# Mutating a minibinder against a tetratricopeptide repeat protein

The target is a tetratricopeptide repeat protein, or one domain of it: MKSILRFAFLLSLPLLLSTPSRAANVDDNLPNAQALLALELRAQQANPRDQCFLYTELVHVMTEIAGKQMLDGDVDQATATLKKVNAYAMLIHVDLASNSKRVKNAEELMHHTSYRLGEYLRKASNEDRDTLQATLKQLDQVHDELLAQVFKK

The starting design is an 80-residue minibinder: NLIAEKEAIIKTLKDIIFIFRKILSANAGEDVGDISDDPPIDPELLETPFPKETLDFITETIRTFIEIVPELRKEIAALQ

Backbone model:
Amino acid sequence: MKSILRFAFLLSLPLLLSTPSRAANVDDNLPNAQALLALELRAQQANPRDQCFLYTELVHVMTEIAGKQMLDGDVDQATATLKKVNAYAMLIHVDLASNSKRVKNAEELMHHTSYRLGEYLRKASNEDRDTLQATLKQLDQVHDELLAQVFKK
Amino acid sequence: NLIAEKEAIIKTLKDIIFIFRKILSANAGEDVGDISDDPPIDPELLETPFPKETLDFITETIRTFIEIVPELRKEIAALQ
């Protein structure tokens, strides 16, 4: 009896995800160049326990900047920004070994960031798709590790 | 394309985990943040008080999905 109810509940989950998708919107609250540099410097100089979330914030902000650059037709700038996204995402792997603060917040923000990058990928020209897909794959791998850390006993 | 199908399943599992965690937070009286975040969540799900048995099922489902993701990643790697 309970197994049938659980199975029926799981089958209804795709309907919950079938709400009308929104068009990818550029985030109007992106930091200017000075604010972004300040965030980069703060993250690089932070205590290692704080760096997981700060690097995740950088990954998020720079993903949104790259998306805006891509939609504005600034392909070379978007590619350069995505290289920085990848570089900061790699640092999250190194810093996830133990004792990081706000890992739950980092996991949630990385999930949101991967979703947003997927929306940008859907609008991407063929020229941009390979770079966006490679970045998305890396963010998804980092997100897998953050999820495992949040639920680690 | 089999790889693309498995990647879509992973994305779906992670989106469900995200929604389920927001439901758990709402039922615990915690701040769920901006519900306009992507993926979108039906506000009725966050306003519904679920019985403990349902919240426990949601928690165990999250744990199951987290274990499935790396197995799907291994399957994708084997196909490349």

The site on the target is mostly helical. One stretch presents Lys104, Glu107, Glu108, His111, His112 and Tyr115. Another presents Asp140, Gln141, Asp144, Leu147, Ala148 and Phe151, followed by Lys152 and Lys153 in a loop. All structures and binding effects here are computed, and only experiments could confirm them. Each variant is made from, and compared with, the best design so far, called the working design.

Variant 1. With S25M and D34N, the complex is predicted to be more tightly bound. The starting design cannot be placed reliably on the target, whereas this variant takes up a defined position. Met25, in binder helix 1, just grazes target Glu108, and Asn34, in a loop, makes no lasting contact. A longer side chain or one less negative charge may help, but these sparse contacts do not explain the gain. Both mutations enter the working design.

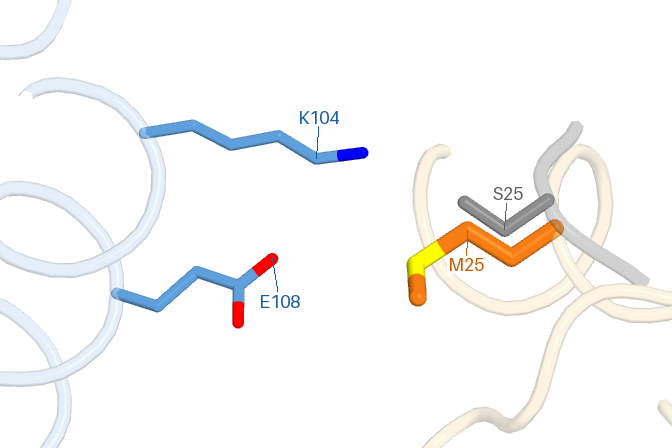
S25M near target Lys104 and Glu108, with the old side chain in gray, the new one in orange and target residues in blue. Dashes in these pictures mark polar contacts in a single prediction; the discussion ignores those that don't recur across predictions.

Variant 2. In the presence of F18D and I62V, modelled binding appears diminished. Phe18 in binder helix 1 lies against target His111. Aspartate still reaches that histidine, but brings a negative charge close to target Glu107. In helix 3, Val62 keeps the contact that isoleucine makes with target Phe151. Elsewhere, binder Lys22 loses its salt bridge to target Glu108. Charge repulsion is a plausible cause, although the smaller valine may also contribute. Neither mutation is kept.

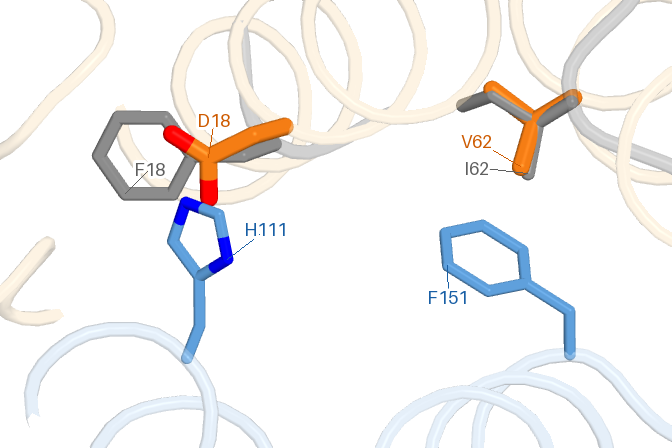
F18D and I62V with target His111 and Phe151.

Variant 3. K14D with F20I is predicted to bind far more loosely than the working design. Both positions lie in binder helix 1. Lys14 forms salt bridges with target Asp140 and Asp144 and a hydrogen bond with His143, while Phe20 rests on target Phe9 and Leu13. The variant has no dependable binding geometry. Aspartate facing two acidic residues should be repelled, but its effect cannot be separated from that of F20I. The pair is discarded.

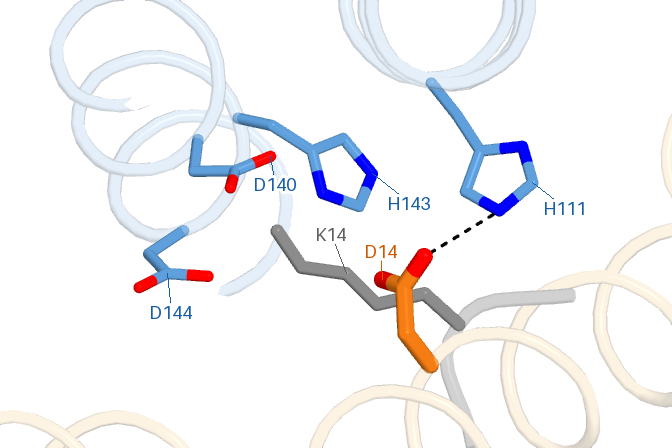
K14D with target His111, Asp140, His143 and Asp144.

Variant 4. Per the model, I62T probably impairs recognition of the target severely. Binder Ile62 offers a hydrocarbon surface to target Phe151, and with threonine there the binder no longer docks convincingly. Threonine is branched like isoleucine but smaller and polar, which suggests that this contact needs a hydrophobic side chain. Ile62 stays.

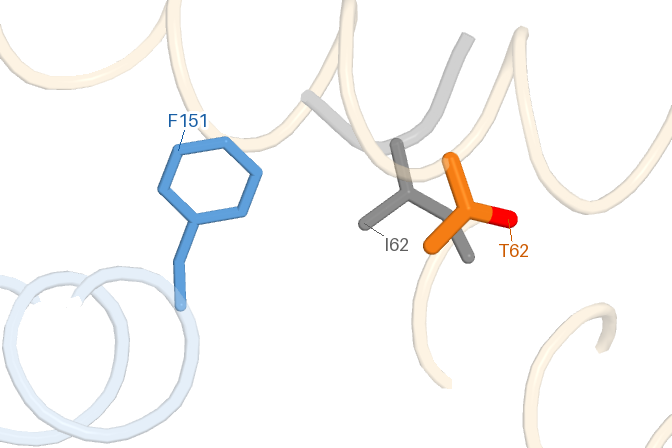
I62T with target Phe151.

Variant 5. With I41N and R73Y, the computed complex seems more loosely bound. Ile41, in a binder loop, has no persistent partner on the target, while Arg73 in helix 3 pairs with target Asp144. The variant's placement is too uncertain to show new contacts. A rigid aromatic ring may fit poorly beside the acidic patch, or asparagine may unsettle the loop. Both are dropped.

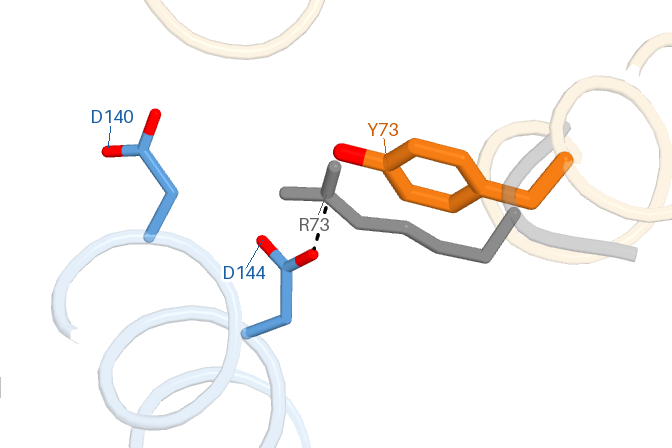
R73Y with target Asp140 and Asp144.

Variant 6. In the presence of K22H and D37E, predicted binding appears essentially unaffected. His22 in binder helix 1 gives up the lysine's salt bridge to target Glu108. In the loop, Asp37 only brushes target His112, Tyr115 and Arg116, whereas the longer Glu37 settles against Tyr115. The binder shifts, bringing its Leu24 onto target Phe151 and costing its Lys14 some contacts. Gains and losses may cancel, and the working design is unchanged.

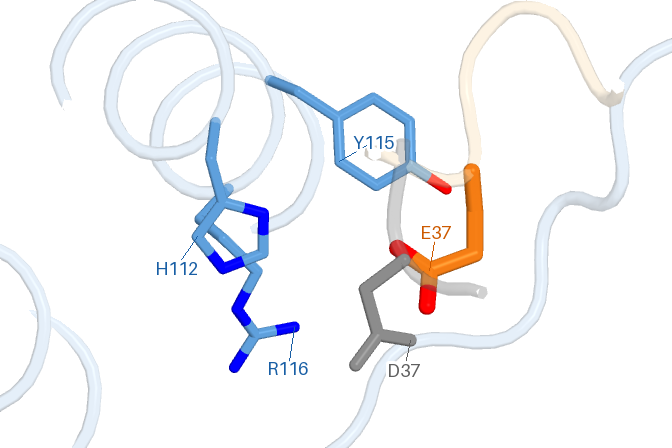
D37E with target His112, Tyr115 and Arg116.

Variant 7. F20R is expected to give a far looser complex than the working design. Binder Phe20 sits against target Phe9 and Leu13, and with arginine no reliable arrangement emerges. These nonpolar residues offer nothing to compensate a charge, which probably accounts for the loss. Phe20 is retained.

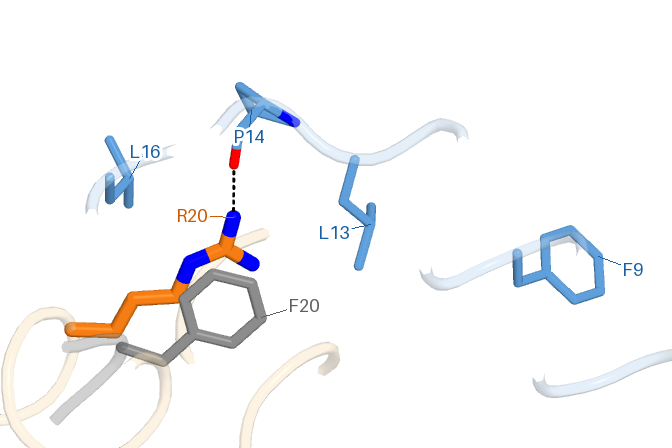
F20R with target Phe9, Leu13, Pro14 and Leu16.

Variant 8. Per the model, F20L with I66M probably impairs recognition. Binder Leu20 loses the phenylalanine's hold on target Phe9 and Leu13. In helix 3, Met66 touches target Leu147 and Phe151, as Ile66 does. The cost could come from the lost contacts or from exchanging a branched side chain for a more flexible one, and this pair alone cannot say which. Neither is carried forward.

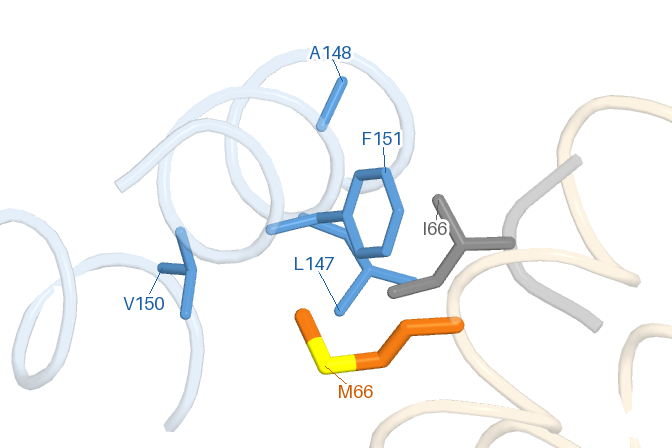
I66M with target Leu147, Ala148, Val150 and Phe151.

Variant 9. With I62W, the modelled complex seems more loosely bound. Unlike isoleucine, binder Trp62 makes no stable contact with target Phe151, and binder Arg21 also loses touch with that ring. A new backbone hydrogen bond between binder Lys14 and target His111 apparently does not compensate. Together with I62T, this suggests that position 62 needs the proper size as well as nonpolar character. Ile62 again stays.

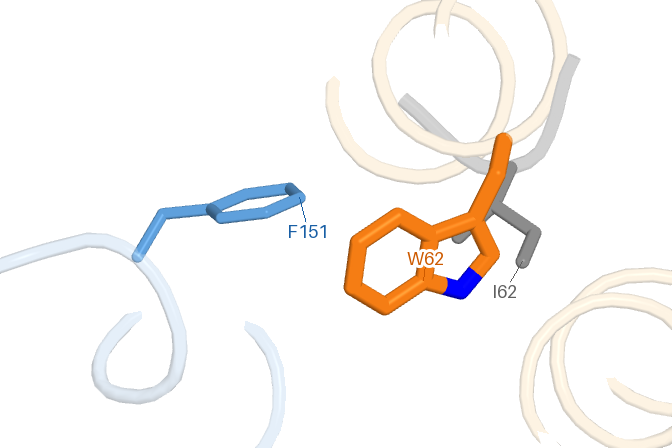
I62W with target Phe151.

Variant 10. In the presence of R73M, computed binding appears about the same. The salt bridge to target Asp144 dwindles to a glancing contact. As the binder shifts, its Leu24 meets target Phe151, its Asn34 and Asp37 hydrogen-bond to target His112, and its Lys14 loses hydrogen bonds. The salt bridge therefore seems dispensable, so its loss alone is unlikely to explain variant 5. The mutation is not adopted.

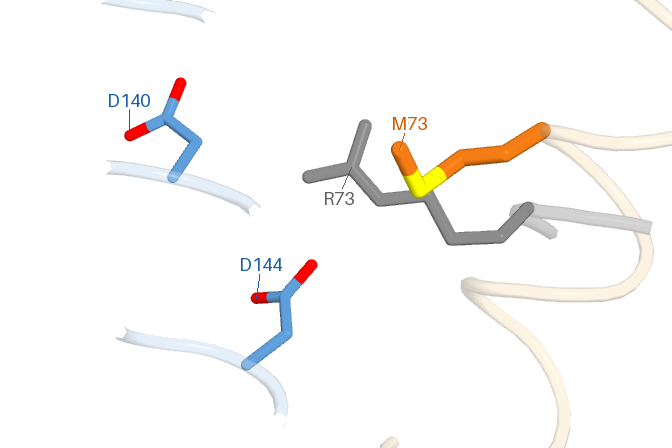
R73M with target Asp140 and Asp144.

Variant 11. D15R is probably indistinguishable from the working design in predicted binding. Asp15 in binder helix 1 hydrogen-bonds to target His111, while Arg15 instead lies against target Leu17. Binder Pro40 also gains a contact with target Arg22. Tolerance of a charge reversal suggests that the original hydrogen bond is minor or readily replaced. Asp15 remains.

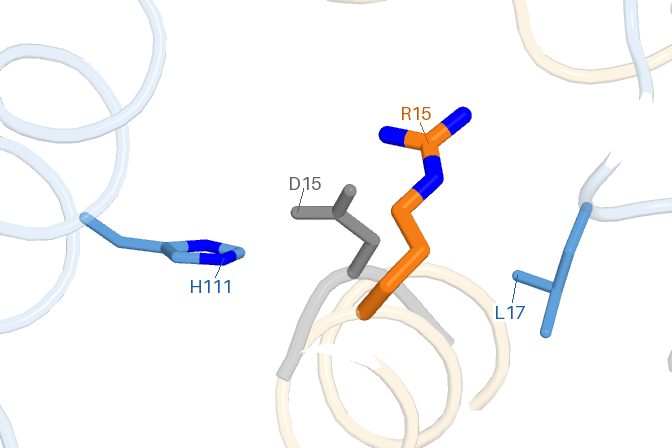
D15R with target Leu17 and His111.

Variant 12. Per the model, E7Q with F20L probably leaves recognition intact. In binder helix 1, Gln7 loses a faint contact with target Lys137, and Leu20 again lets go of target Phe9 and Leu13. Binder Ile19 now meets target Leu17, and binder Glu67 pairs with target Lys153. Position 20 thus seems able to do without its ring. That points toward I66M as the liability in variant 8, although neither variant isolates it. The working design stands.

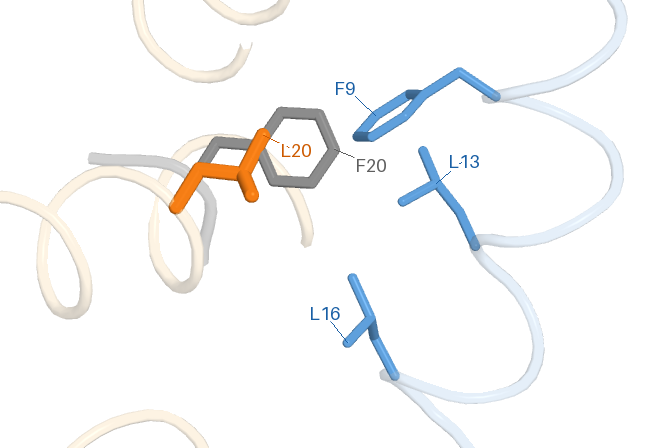
F20L with target Phe9, Leu13 and Leu16.

Variant 13. With I17W and L45I, the complex is predicted to be much more loosely bound. Ile17 in binder helix 1 rests on target Leu147, and Leu45 in helix 2 on target Leu16. The variant finds no well-defined position. The bulky tryptophan may crowd Leu147, though altered branching at position 45 could share the blame. Both are rejected.

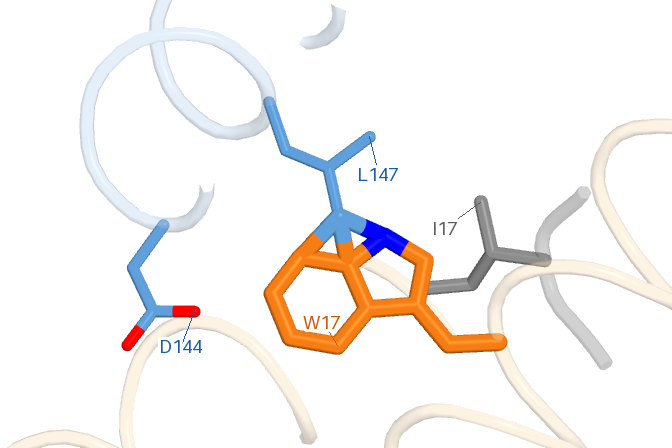
I17W with target Asp144 and Leu147.

Variant 14. In the presence of D38G, modelled binding appears greatly enhanced. Asp38 in the binder loop touches and hydrogen-bonds to target His112, whereas glycine makes no lasting contact. The binder repositions, however: its Asp37 takes over the bond to His112, its Ser36 backbone bonds to target Tyr115, and its Leu24 reaches target Phe151. Binder Lys14 gives up hydrogen bonds to target His143 and the Asp140 backbone. Glycine may let the loop adopt a better-fitting shape, and it removes a negative charge near an acidic surface. D38G joins the working design.

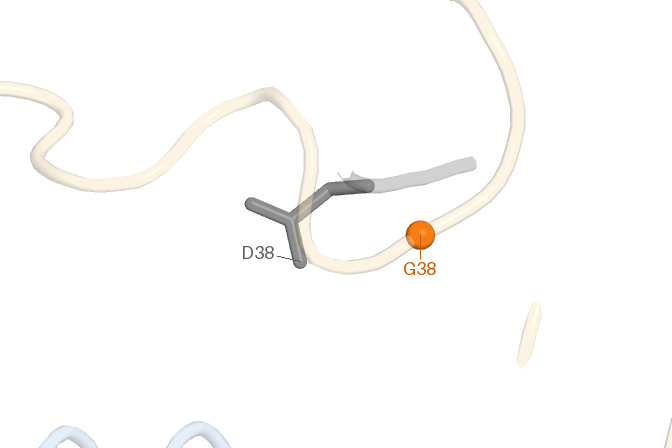
D38G, with the old binder laid onto the new pose and no target residue close enough to be drawn.

Variant 15. R21K with R73K is predicted to bind more tightly than the working design. Arg21 in binder helix 1 pairs with target Glu107 and leans on Phe151. Lys21 does both and also pairs with Glu108. In helix 3, Lys73 bridges target Asp140 and Asp144, where arginine reaches only Asp144. The binder shifts so that its Lys22 pairs with Glu108 and its Asn34 meets target His112, while its Thr59 leaves Phe151. Lysine's compact charged tip may fit better between neighbouring carboxylates, though neither mutation can be credited alone. Both are kept.

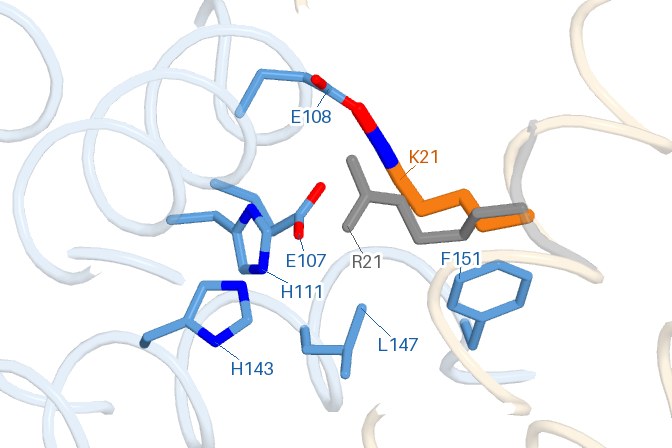
R21K with target Glu107, Glu108, His111, His143, Leu147 and Phe151.

Variant 16. Per the model, N34D with S36P probably impairs recognition. In the binder loop, Asp34 loses the asparagine's contact with target His112, while Pro36 preserves the backbone hydrogen bond to target Tyr115. Target Glu108 loses binder Lys22 and Met25 as partners and now lies near the like-charged binder Glu30. Added negative charge, a stiffer loop or both may be responsible. Neither is kept.

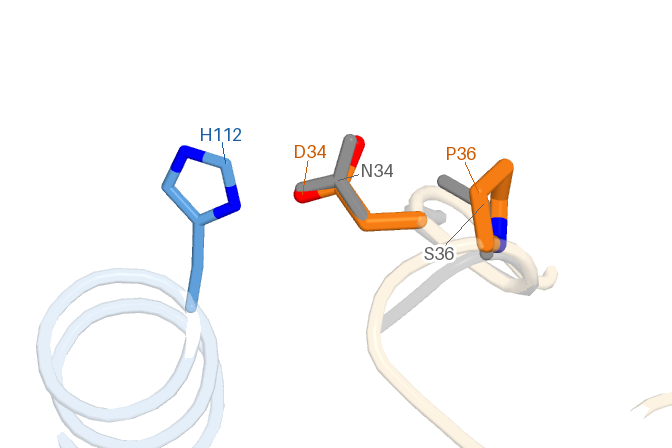
S36P and N34D with target His112.

The best design overall is variant 15, which carries R21K, S25M, D34N, D38G and R73K. Its interface is confidently modelled, and it is predicted to bind far better than the starting design.

Its sequence is: NLIAEKEAIIKTLKDIIFIFKKILMANAGEDVGNISDGPPIDPELLETPFPKETLDFITETIRTFIEIVPELKKEIAALQ

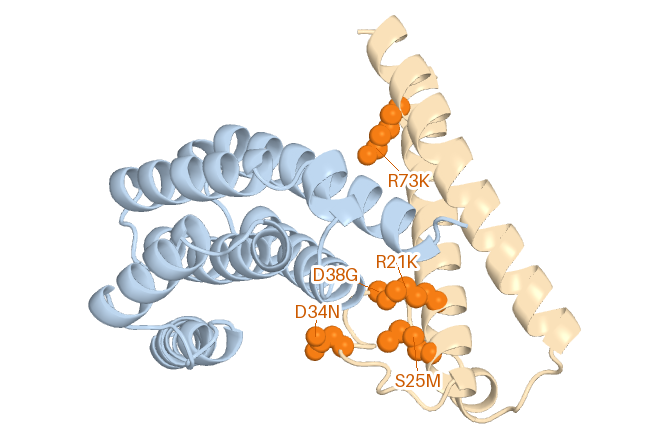
The whole final complex, with the target in pale blue, the binder in pale orange and side chains that differ from the start as orange spheres.

The predictions favor a binder that covers the target's hydrophobic patch and supplies positive charge to the acidic residues beside it. Binder Ile17, Leu24, Ile62 and Ile66 cover target Leu147, Ala148 and Phe151 with medium-sized aliphatic side chains, and binder Phe18 lies against target His111. Lysines at binder positions 14 and 73 engage target Asp140 and Asp144, while those at 21 and 22 engage the Glu107 and Glu108 pair, although the charges at 22 and 73 appear replaceable. In the loop, glycine is favored at position 38, with Asn34, Ser36 and Asp37 meeting target His112 and Tyr115.

The clearest things to avoid are a polar or oversized side chain at binder position 62 and arginine at 20. Evidence from paired mutations, which is less certain, also argues against aspartate at 14, 18 or 34, tryptophan at 17, proline at 36, methionine at 66 and tyrosine at 73.